A surface rich in arginine poses a particular problem for a binder: each side chain ends in a positive charge that needs water or a polar partner, yet reaches it through a hydrocarbon stem suited to nonpolar contact. This site, on a MarR family transcriptional regulator from Pararhodobacter, mixes several arginines with serines and hydrophobic residues. All structures and effects described here come from computation, and none from experiment.

Target sequence: MDYWFTDSLPYLLNRAGVALGETFSRRIARYDVTLPMYRVLAILRQTGPKSLGELSSLVSVEMSTLSRMIGTMAKAGQVTRIRPPENGRVVSIEITAKGAALADELMQIAMQFERGILGDMDAAAAEELKTLLRQISQRIDRL

Starting minibinder, 64 residues: DIEGMTLEEAREFIDSLDPKNPDDKDEMQVFYDYHDYVYEDKAPEELKKEYEELLDKAYDFLDQ

Predicted starting complex, target first:
């Protein structure tokens, strides 16, 4: 049996994830946007308004931290808090036109970054990699 | 830190803030968002009235 710690699934995934996050964060730093802020913008741009509870789950950020981030982003004109007419207590977050333009720009950088990582990997292999990563997540959830 | 306050600490927190101070309004918004989340998902039934009173007070603060 050839089990090496540095070839293990947890080691490989964590190392790649940290490197991805750090490198991408540097590429978008000139926009004064952190990686979690980018994730909020991308989610709202692609899926529409979300409650804070939904966003907290989707970006894996504690509620109080997320609320502070939303406050910062709202002051920058990137998002707004909205209250549905049927329940004024419920707060949803909506992207603004300025936020959407920023999200589109950042997603272009993300796509170029991903293309650079994949390099000359053929498209079928790249898609299979993503499929396997989704399957790994599902299998972990079933443990 | 807002997460981990007792209800008594939360009441004292609200009373410590000034609605005319914009920084205090920002802090109250974080306070409201967190405690609304706790009220919806975690508050024991016997404490929900106290959470509702807390949230109503925070909401009135923010509405000023």
């Amino acid at each position: 049996m050839d089990y090496w710690f540095t070839d293990s699934l947890p080691y490989l995934l964590n190392r790649a994830g940290v490197a991805l996050g750090e490198t991408f964060s540097r590429r978008i730093a000139r926009y004064d946007v952190t990686l979690p802020m980018y994730r909020v913008l991308a989610i709202l741009r692609q899926t529409g308004p979300k409650s804070l509870g939904e966003l907290s789950s989707l970006v894996s950020v504690e509620m109080s931290t997320l609320s502070r981030m939303i406050g910062t982003m709202a002051k920058a004109g990137q998002v707004t808090r909205i209250r549905p007419p049927e329940n004024g207590r419920v707060v949803s977050i909506e992207i603004t036109a300025k936020g959407a333009a920023l999200a589109d720009e950042l997603m272009q950088i993300a796509m170029q970054f991903e293309r650079g990582i994949l390099g000359d990997m053929d498209a079928a292999a790249a898609e299979e990699l993503k499929t396997l990563l989704r399957q790994i997540s599902q299998r972990i959830d079933r443990l | 830190d807002i997460e981990g306050m007792t209800l008594e600490e939360a009441r004292e927190f609200i009373d410590s803030l000034d609605p005319k101070n914009p920084d205090d309004k920002d802090e109250m918004q974080v306070f409201y968002d967190y405690h609304d989340y706790v009220y919806e998902d975690k508050a024991p039934e016997e404490l929900k009235k106290e959470y509702e009173e807390l949230l109503d007070k925070a909401y009135d603060f923010l509405d000023q």

The binder meets the site mainly through helix 2, with further contacts from helix 3 and a loop near the N terminus. Each mutant is made from the best design so far. Residues belong to the binder unless identified as the target's.

## Mutant 1

Gln29 to Glu and Val30 to Phe: predicted binding deteriorates sharply from that of the starting design. In helix 2, Gln29 lies against target Arg81, and Val30 fits among target Ser64, Ser67 and Arg68. The mutant cannot be placed reliably on the target. A phenyl ring may be too large for the valine's space, although the two changes cannot be separated. Neither is kept.

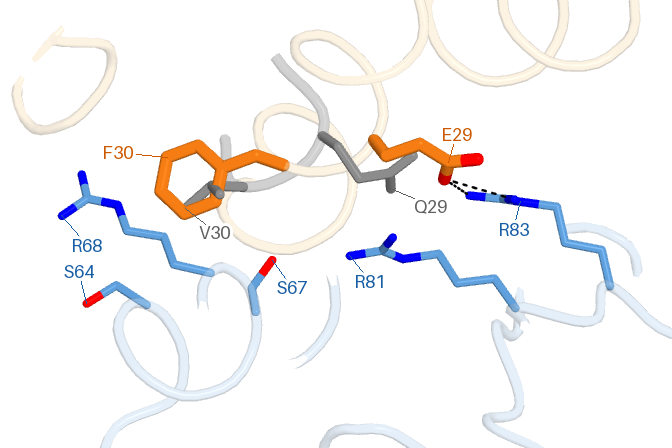
Val30 to Phe and Gln29 to Glu, with old side chains in gray, new ones in orange, and target Ser64, Ser67, Arg68, Arg81 and Arg83 in blue. In every panel, a dashed line is a polar contact in that particular model; the text follows the consensus of the predictions, so the two can differ.

## Mutant 2

Introduced into the starting design, Glu27 to Gln and Leu55 to Asn produce a large loss in predicted binding. Glu27, in helix 2, forms a salt bridge with target Arg68, while Leu55, in helix 3, only grazes target Arg89. No dependable binding geometry emerges. A neutral amide cannot preserve the charge pair, and asparagine is a poorer helix former than leucine, so either change could contribute. Both are dropped.

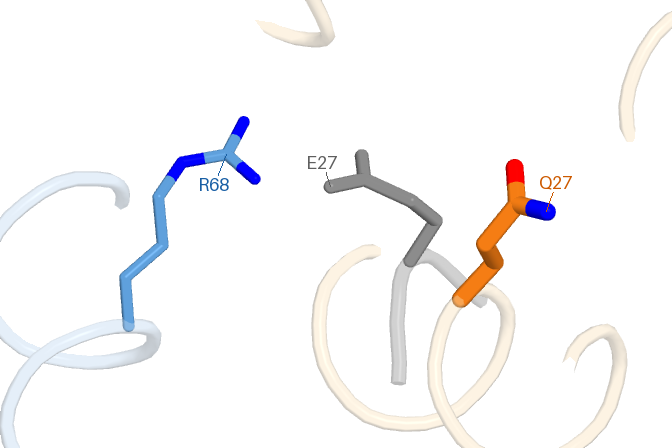
Glu27 to Gln beside target Arg68.

## Mutant 3

With Tyr34 to Glu, the modelled complex seems more loosely bound. The tyrosine, in helix 2, rests against target Met63, and the mutant's placement is uncertain. The methionine's nonpolar side chain probably suits an aromatic neighbor better than a carboxylate, which is costly to remove from water. Tyr34 stays.

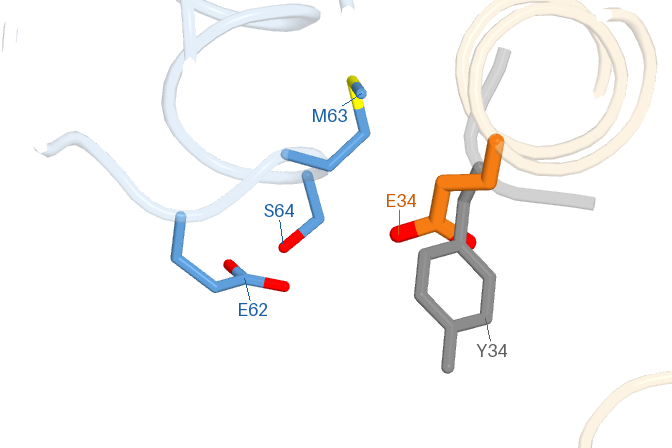
Tyr34 to Glu with target Glu62, Met63 and Ser64.

## Mutant 4

Computation places Phe31 to Leu with Asp36 to Ala far above the starting design. Both lie in helix 2. Position 31 has no persistent target contact before or after; Asp36 brushes target Arg89, and Ala36 brushes target Arg89 and Val91. The gains appear elsewhere: Tyr32 forms a hydrogen bond to target Arg83, Tyr37 meets target Gly53, and Tyr39 settles against target Arg89. Smaller side chains may let the helix seat better, but neither change can be credited alone. Both are carried forward.

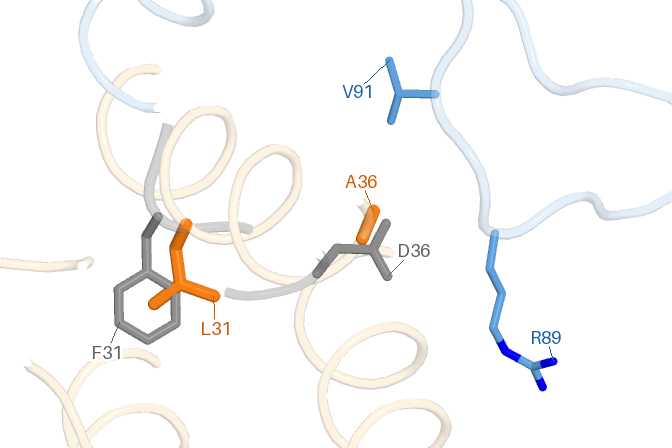
Asp36 to Ala and Phe31 to Leu with target Arg89 and Val91.

## Mutant 5

In a word, the predicted effect of Glu40 to Asp with Asp41 to Gln is neutral. Either acid at position 40 of helix 2 contacts target Val90, and neither residue at 41 consistently reaches the target. The preserved contact suggests some tolerance for a shorter acid here. The changes are not adopted.

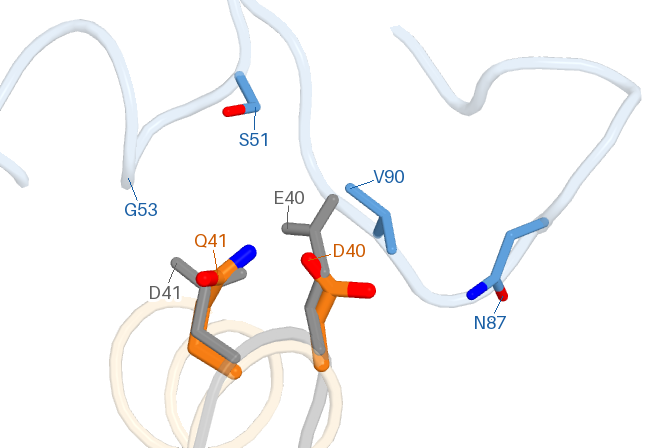
Glu40 to Asp and Asp41 to Gln with target Ser51, Gly53, Asn87 and Val90.

## Mutant 6

Glu3 to Ala, Val30 to Ala and Asp33 to Glu: computed binding falls far below that of the best design so far. Glu3 hydrogen-bonds to target Ser64, Val30 sits against the same target helix, and Asp33 links target Ser67 and Arg81. The mutant has no trustworthy docked arrangement. The alanines remove polar and nonpolar contact atoms while the longer acid may shift a central interaction, so the loss could have several sources. None is kept.

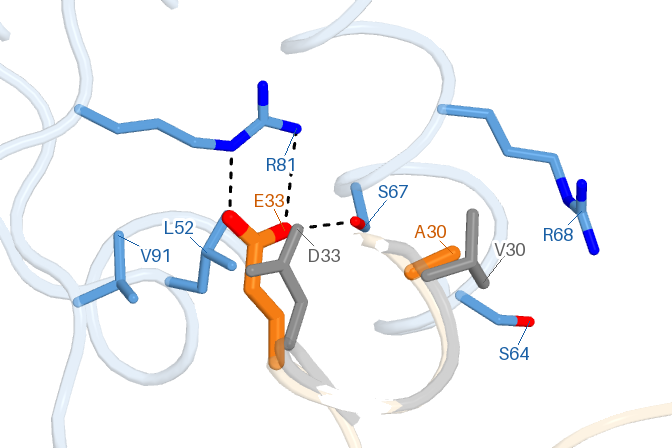
Asp33 to Glu and Val30 to Ala with target Leu52, Ser64, Ser67, Arg68 and Arg81.

## Mutant 7

Introduced into the best design so far, Gln29 to Tyr and Glu40 to Phe cause a large predicted loss of binding. Tyr29 maintains the contact with target Arg81, and Phe40 touches target Asn87 and Arg89 as well as Val90, the glutamate's partner. These contacts do not explain the result. Losing negative charge near a basic loop, or accommodating two rings, may outweigh the added contact. Both changes are discarded.

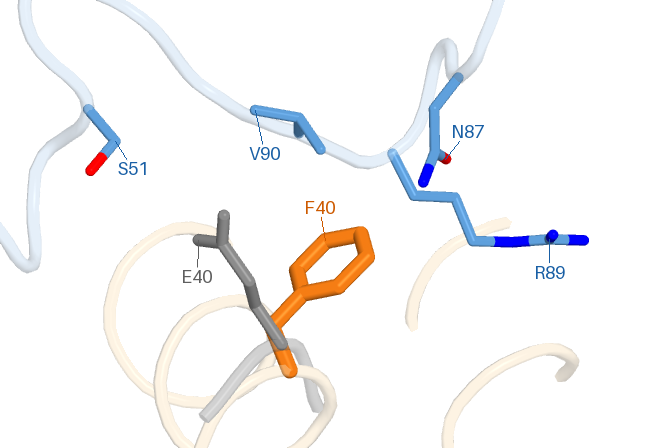
Glu40 to Phe with target Ser51, Asn87, Arg89 and Val90.

## Mutant 8

With Glu27 to Ser and Ala36 to Val, the predicted complex seems much more loosely bound. Ser27 gives up the salt bridge to target Arg68. Val36 presses on target Arg89 more than alanine does, but Tyr39 loses its contact with that arginine and Glu40 parts from target Val90. The branched valine may hold this target loop away, compounding the missing charge pair. Glu27 and Ala36 remain.

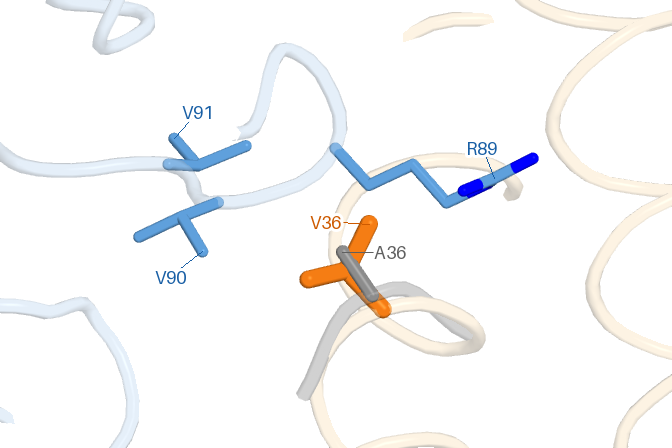
Ala36 to Val with target Arg89, Val90 and Val91.

## Mutant 9

The calculation ranks Asp33 to Glu, now on its own, below the best design so far. Asp33, in helix 2, contacts target Leu52, hydrogen-bonds to target Ser67 and forms a salt bridge with target Arg81. Glu33 retains all of this and adds packing against target Arg81 and Val91, while Tyr32 gains packing against target Arg83. The loss is therefore not evident from the contacts; the extra methylene may bring strain or a greater cost of ordering the side chain. Asp33 stays.

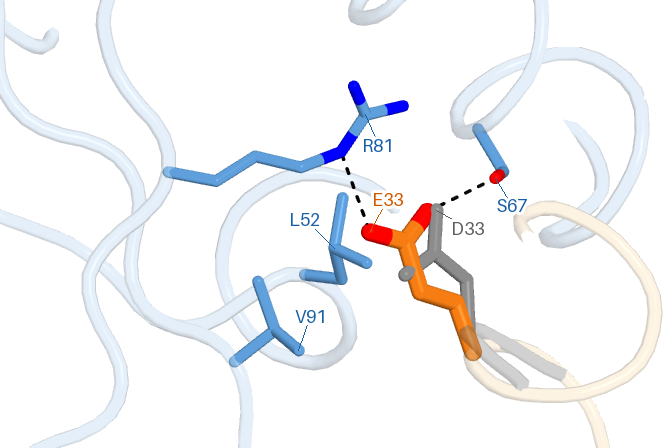
Asp33 to Glu with target Leu52, Ser67, Arg81 and Val91.

## Mutant 10

For Glu3 to Leu, the prediction in a word is worse. From the N-terminal loop, Glu3 hydrogen-bonds to both the backbone and side chain of target Ser64, despite lying near the like charge of target Glu62. Leucine scarcely reaches the serine. The hydrogen bonds appear to be worth more than relief from the repulsion, and Glu3 is retained.

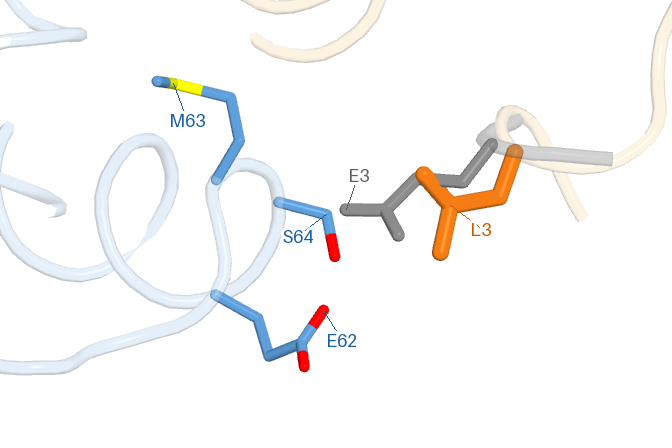
Glu3 to Leu with target Glu62, Met63 and Ser64.

## Mutant 11

Ala36 to Pro: expected binding deteriorates greatly. Alanine makes only glancing contact with target Arg89 and Val91, and the proline mutant finds no well-defined position. Proline lacks the backbone amide hydrogen needed within a helix, so it probably distorts helix 2, which carries most of the interface. The change is rejected.

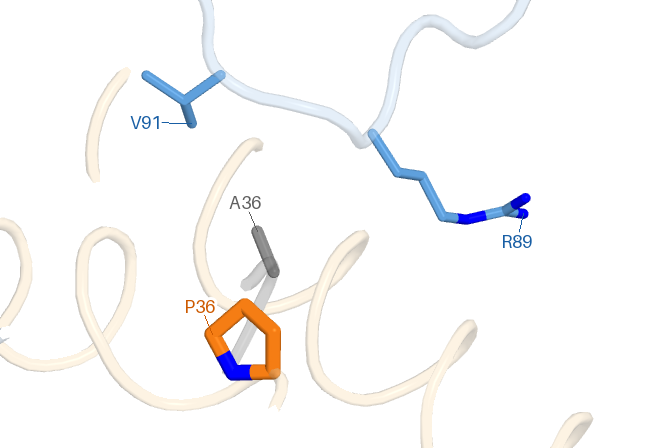
Ala36 to Pro, laid onto the earlier design's pose, with target Arg89 and Val91.

## Mutant 12

Introduced together, Tyr34 to Glu, Glu40 to Leu and Leu55 to Ile produce a large loss in computed binding. In the best design so far, these positions contact target Met63, Val90 and Arg89, respectively; their new contacts cannot be assigned with confidence. Glu34 is already unfavorable alone in mutant 3, and removing an acid at 40 or placing a beta-branched residue in helix 3 may add to the cost. None is carried forward.

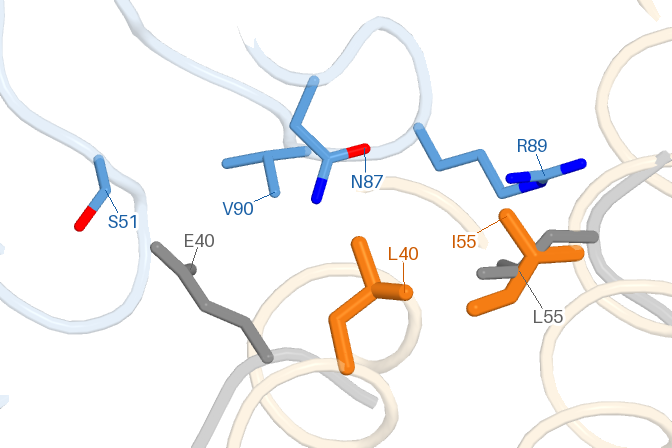
Glu40 to Leu and Leu55 to Ile, laid onto the earlier design's pose, with target Asn87, Arg89 and Val90.

## Mutant 13

With Tyr32 to Phe and Asp33 to Tyr, the modelled complex seems far more weakly bound. Tyr32 hydrogen-bonds to target Arg83 and the backbone of target Arg89, and lies against target Val91. Phenylalanine lacks the hydroxyl for those bonds, while tyrosine at 33 replaces the compact partner of target Arg81 with a bulky neutral ring. Either could explain why no reliable complex is obtained. Both are dropped.

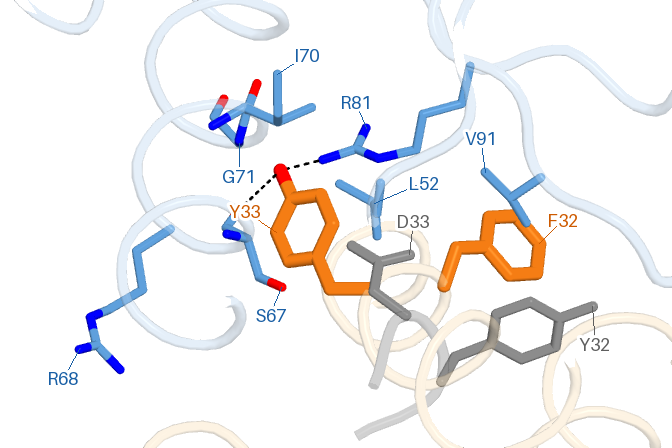
Asp33 to Tyr and Tyr32 to Phe with target Leu52, Ser67, Arg68, Arg81 and Val91.

## Mutant 14

Computation places Tyr59 to Asp above the best design so far. The tyrosine, in helix 3, leans on target Arg83, whereas aspartate forms a salt bridge with it. Tyr32 also gains packing against that arginine, and Glu40 gains a hydrogen bond to target Asn87. Pairing the charge may position the target loop better for its other partners. Asp59 is carried forward.

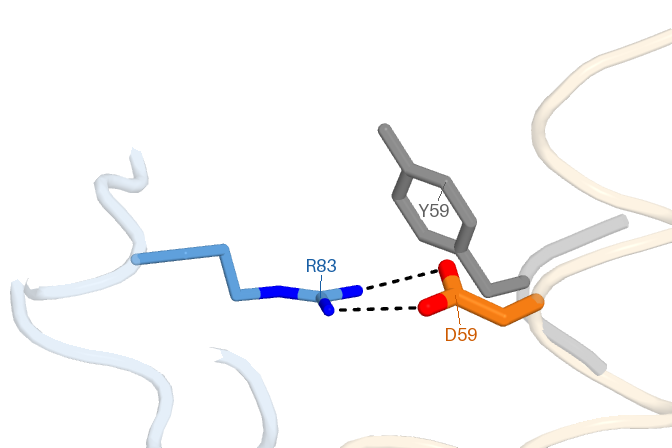
Tyr59 to Asp beside target Arg83.

## Mutant 15

Put briefly, Glu3 to Tyr, Glu27 to His and Tyr37 to Phe are predicted to be much worse. The original residues supply hydrogen bonds to target Ser64, the salt bridge to target Arg68, and contact with target Gly53 and Met63, respectively. How the mutant would sit is unresolved. Removal of the two acids is a plausible cause, consistent with mutants 2, 8 and 10, while the effect of Phe37 is unknown. None is kept.

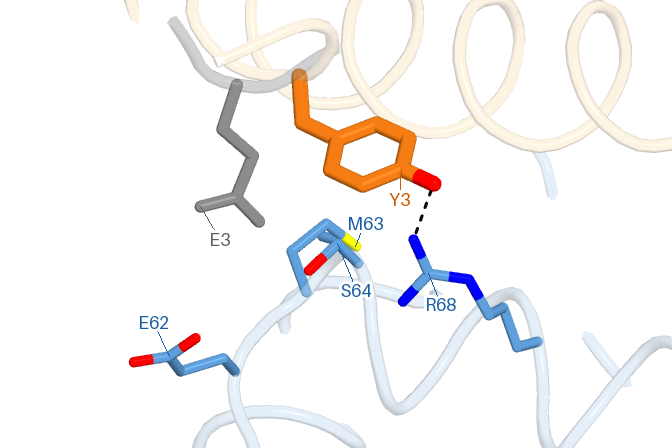
Glu3 to Tyr with target Glu62, Met63, Ser64 and Arg68.

## Mutant 16

Gln29 to Glu, Leu31 back to Phe and Tyr34 to Ile: modelled binding drops steeply. Glu29 stays against target Arg81 and gains salt bridges to it and to target Arg83, while position 31 still has no lasting target contact. However, Ile34 meets target Ser64 in place of Met63, Val30 loses contact with that serine, and Tyr32 loses its hydrogen bonds to target Arg83 and Arg89. The new charge pairs apparently fail to offset the wider rearrangement, whose cause is not isolated. All three changes are discarded.

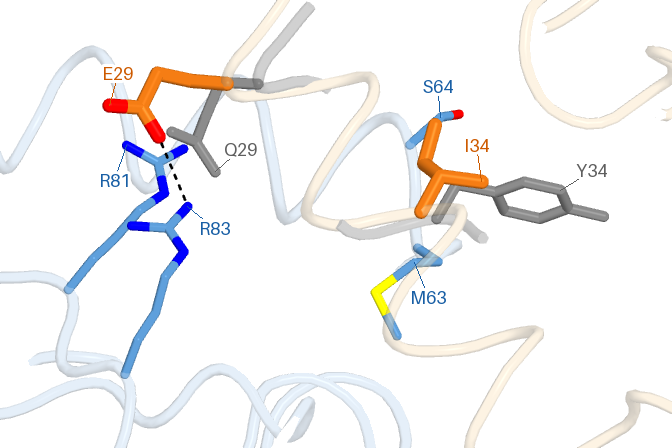
Gln29 to Glu and Tyr34 to Ile with target Met63, Ser64, Arg81 and Arg83.

## Mutant 17

Introduced into the best design so far, Pro22 to Glu, Tyr37 to Trp and Lys49 to Pro produce a gain in predicted binding. Trp37 keeps the contact with target Met63 but not with target Gly53, and Leu55 no longer rests on target Arg89. Positions 22, in helix 2, and 49, in helix 3, make no sustained target contact in either form. The contacts leave the gain unexplained: the larger indole may cover the methionine better, or the proline changes may adjust the binder's fold. All three are kept.

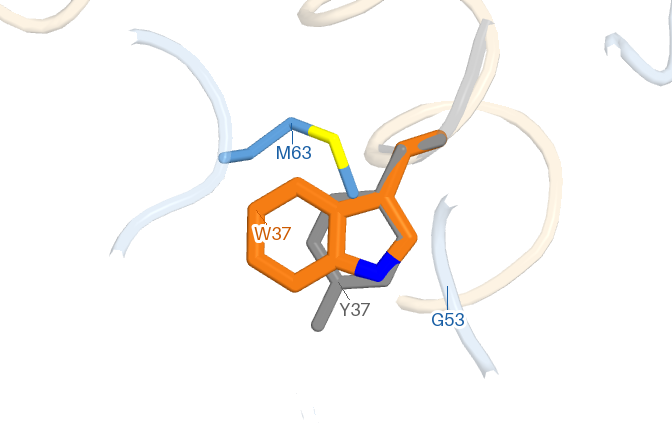
Tyr37 to Trp with target Gly53 and Met63.

## Final design and preferences of the site

Mutant 17 is the best design overall, with a confidently modelled interface and predicted binding far better than at the start. It carries Pro22 to Glu, Phe31 to Leu, Asp36 to Ala, Tyr37 to Trp, Lys49 to Pro and Tyr59 to Asp.

Final sequence: DIEGMTLEEAREFIDSLDPKNEDDKDEMQVLYDYHAWVYEDKAPEELKPEYEELLDKADDFLDQ

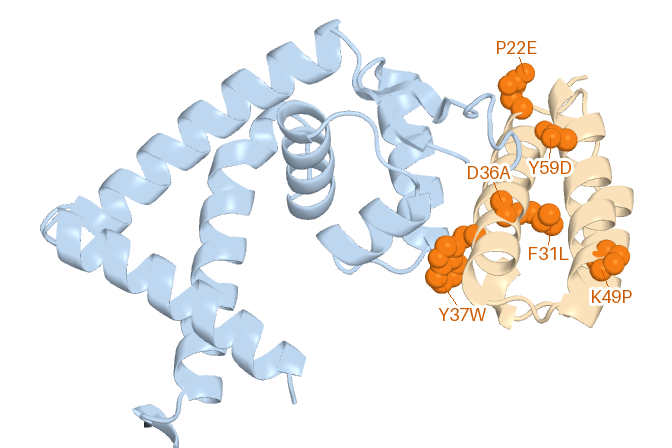
The whole final complex, with the target in pale blue, the binder in pale orange and side chains that differ from the start as orange spheres.

The predictions favor precisely placed acids. Single changes support Asp33 at target Ser67 and Arg81, Asp59 at target Arg83, and Glu3 at target Ser64. Glu27, opposite target Arg68, also appears important, although it is only ever changed in combination. Asp26 and Asp56 pair with target Lys75 and Arg89, respectively, but are untested.

Among these charges, the favored design places compact Val30 against the target helix, aromatic Tyr34 and Trp37 over target Met63, and Tyr32 where its hydroxyl can reach target Arg83 and the backbone of target Arg89. Small Ala36 seems to leave room for Tyr39 and Glu40 to meet the same target loop.

The predictions disfavor lengthening Asp33, or placing leucine at 3, glutamate at 34 or proline at 36. Combined changes also argue, less directly, against large side chains at 30 and 33 and hydrophobic ones at 40. Additional contacts, even salt bridges, do not ensure a predicted gain: the favored designs match the site's charge while preserving the fit of helix 2 and its hydrogen bonds.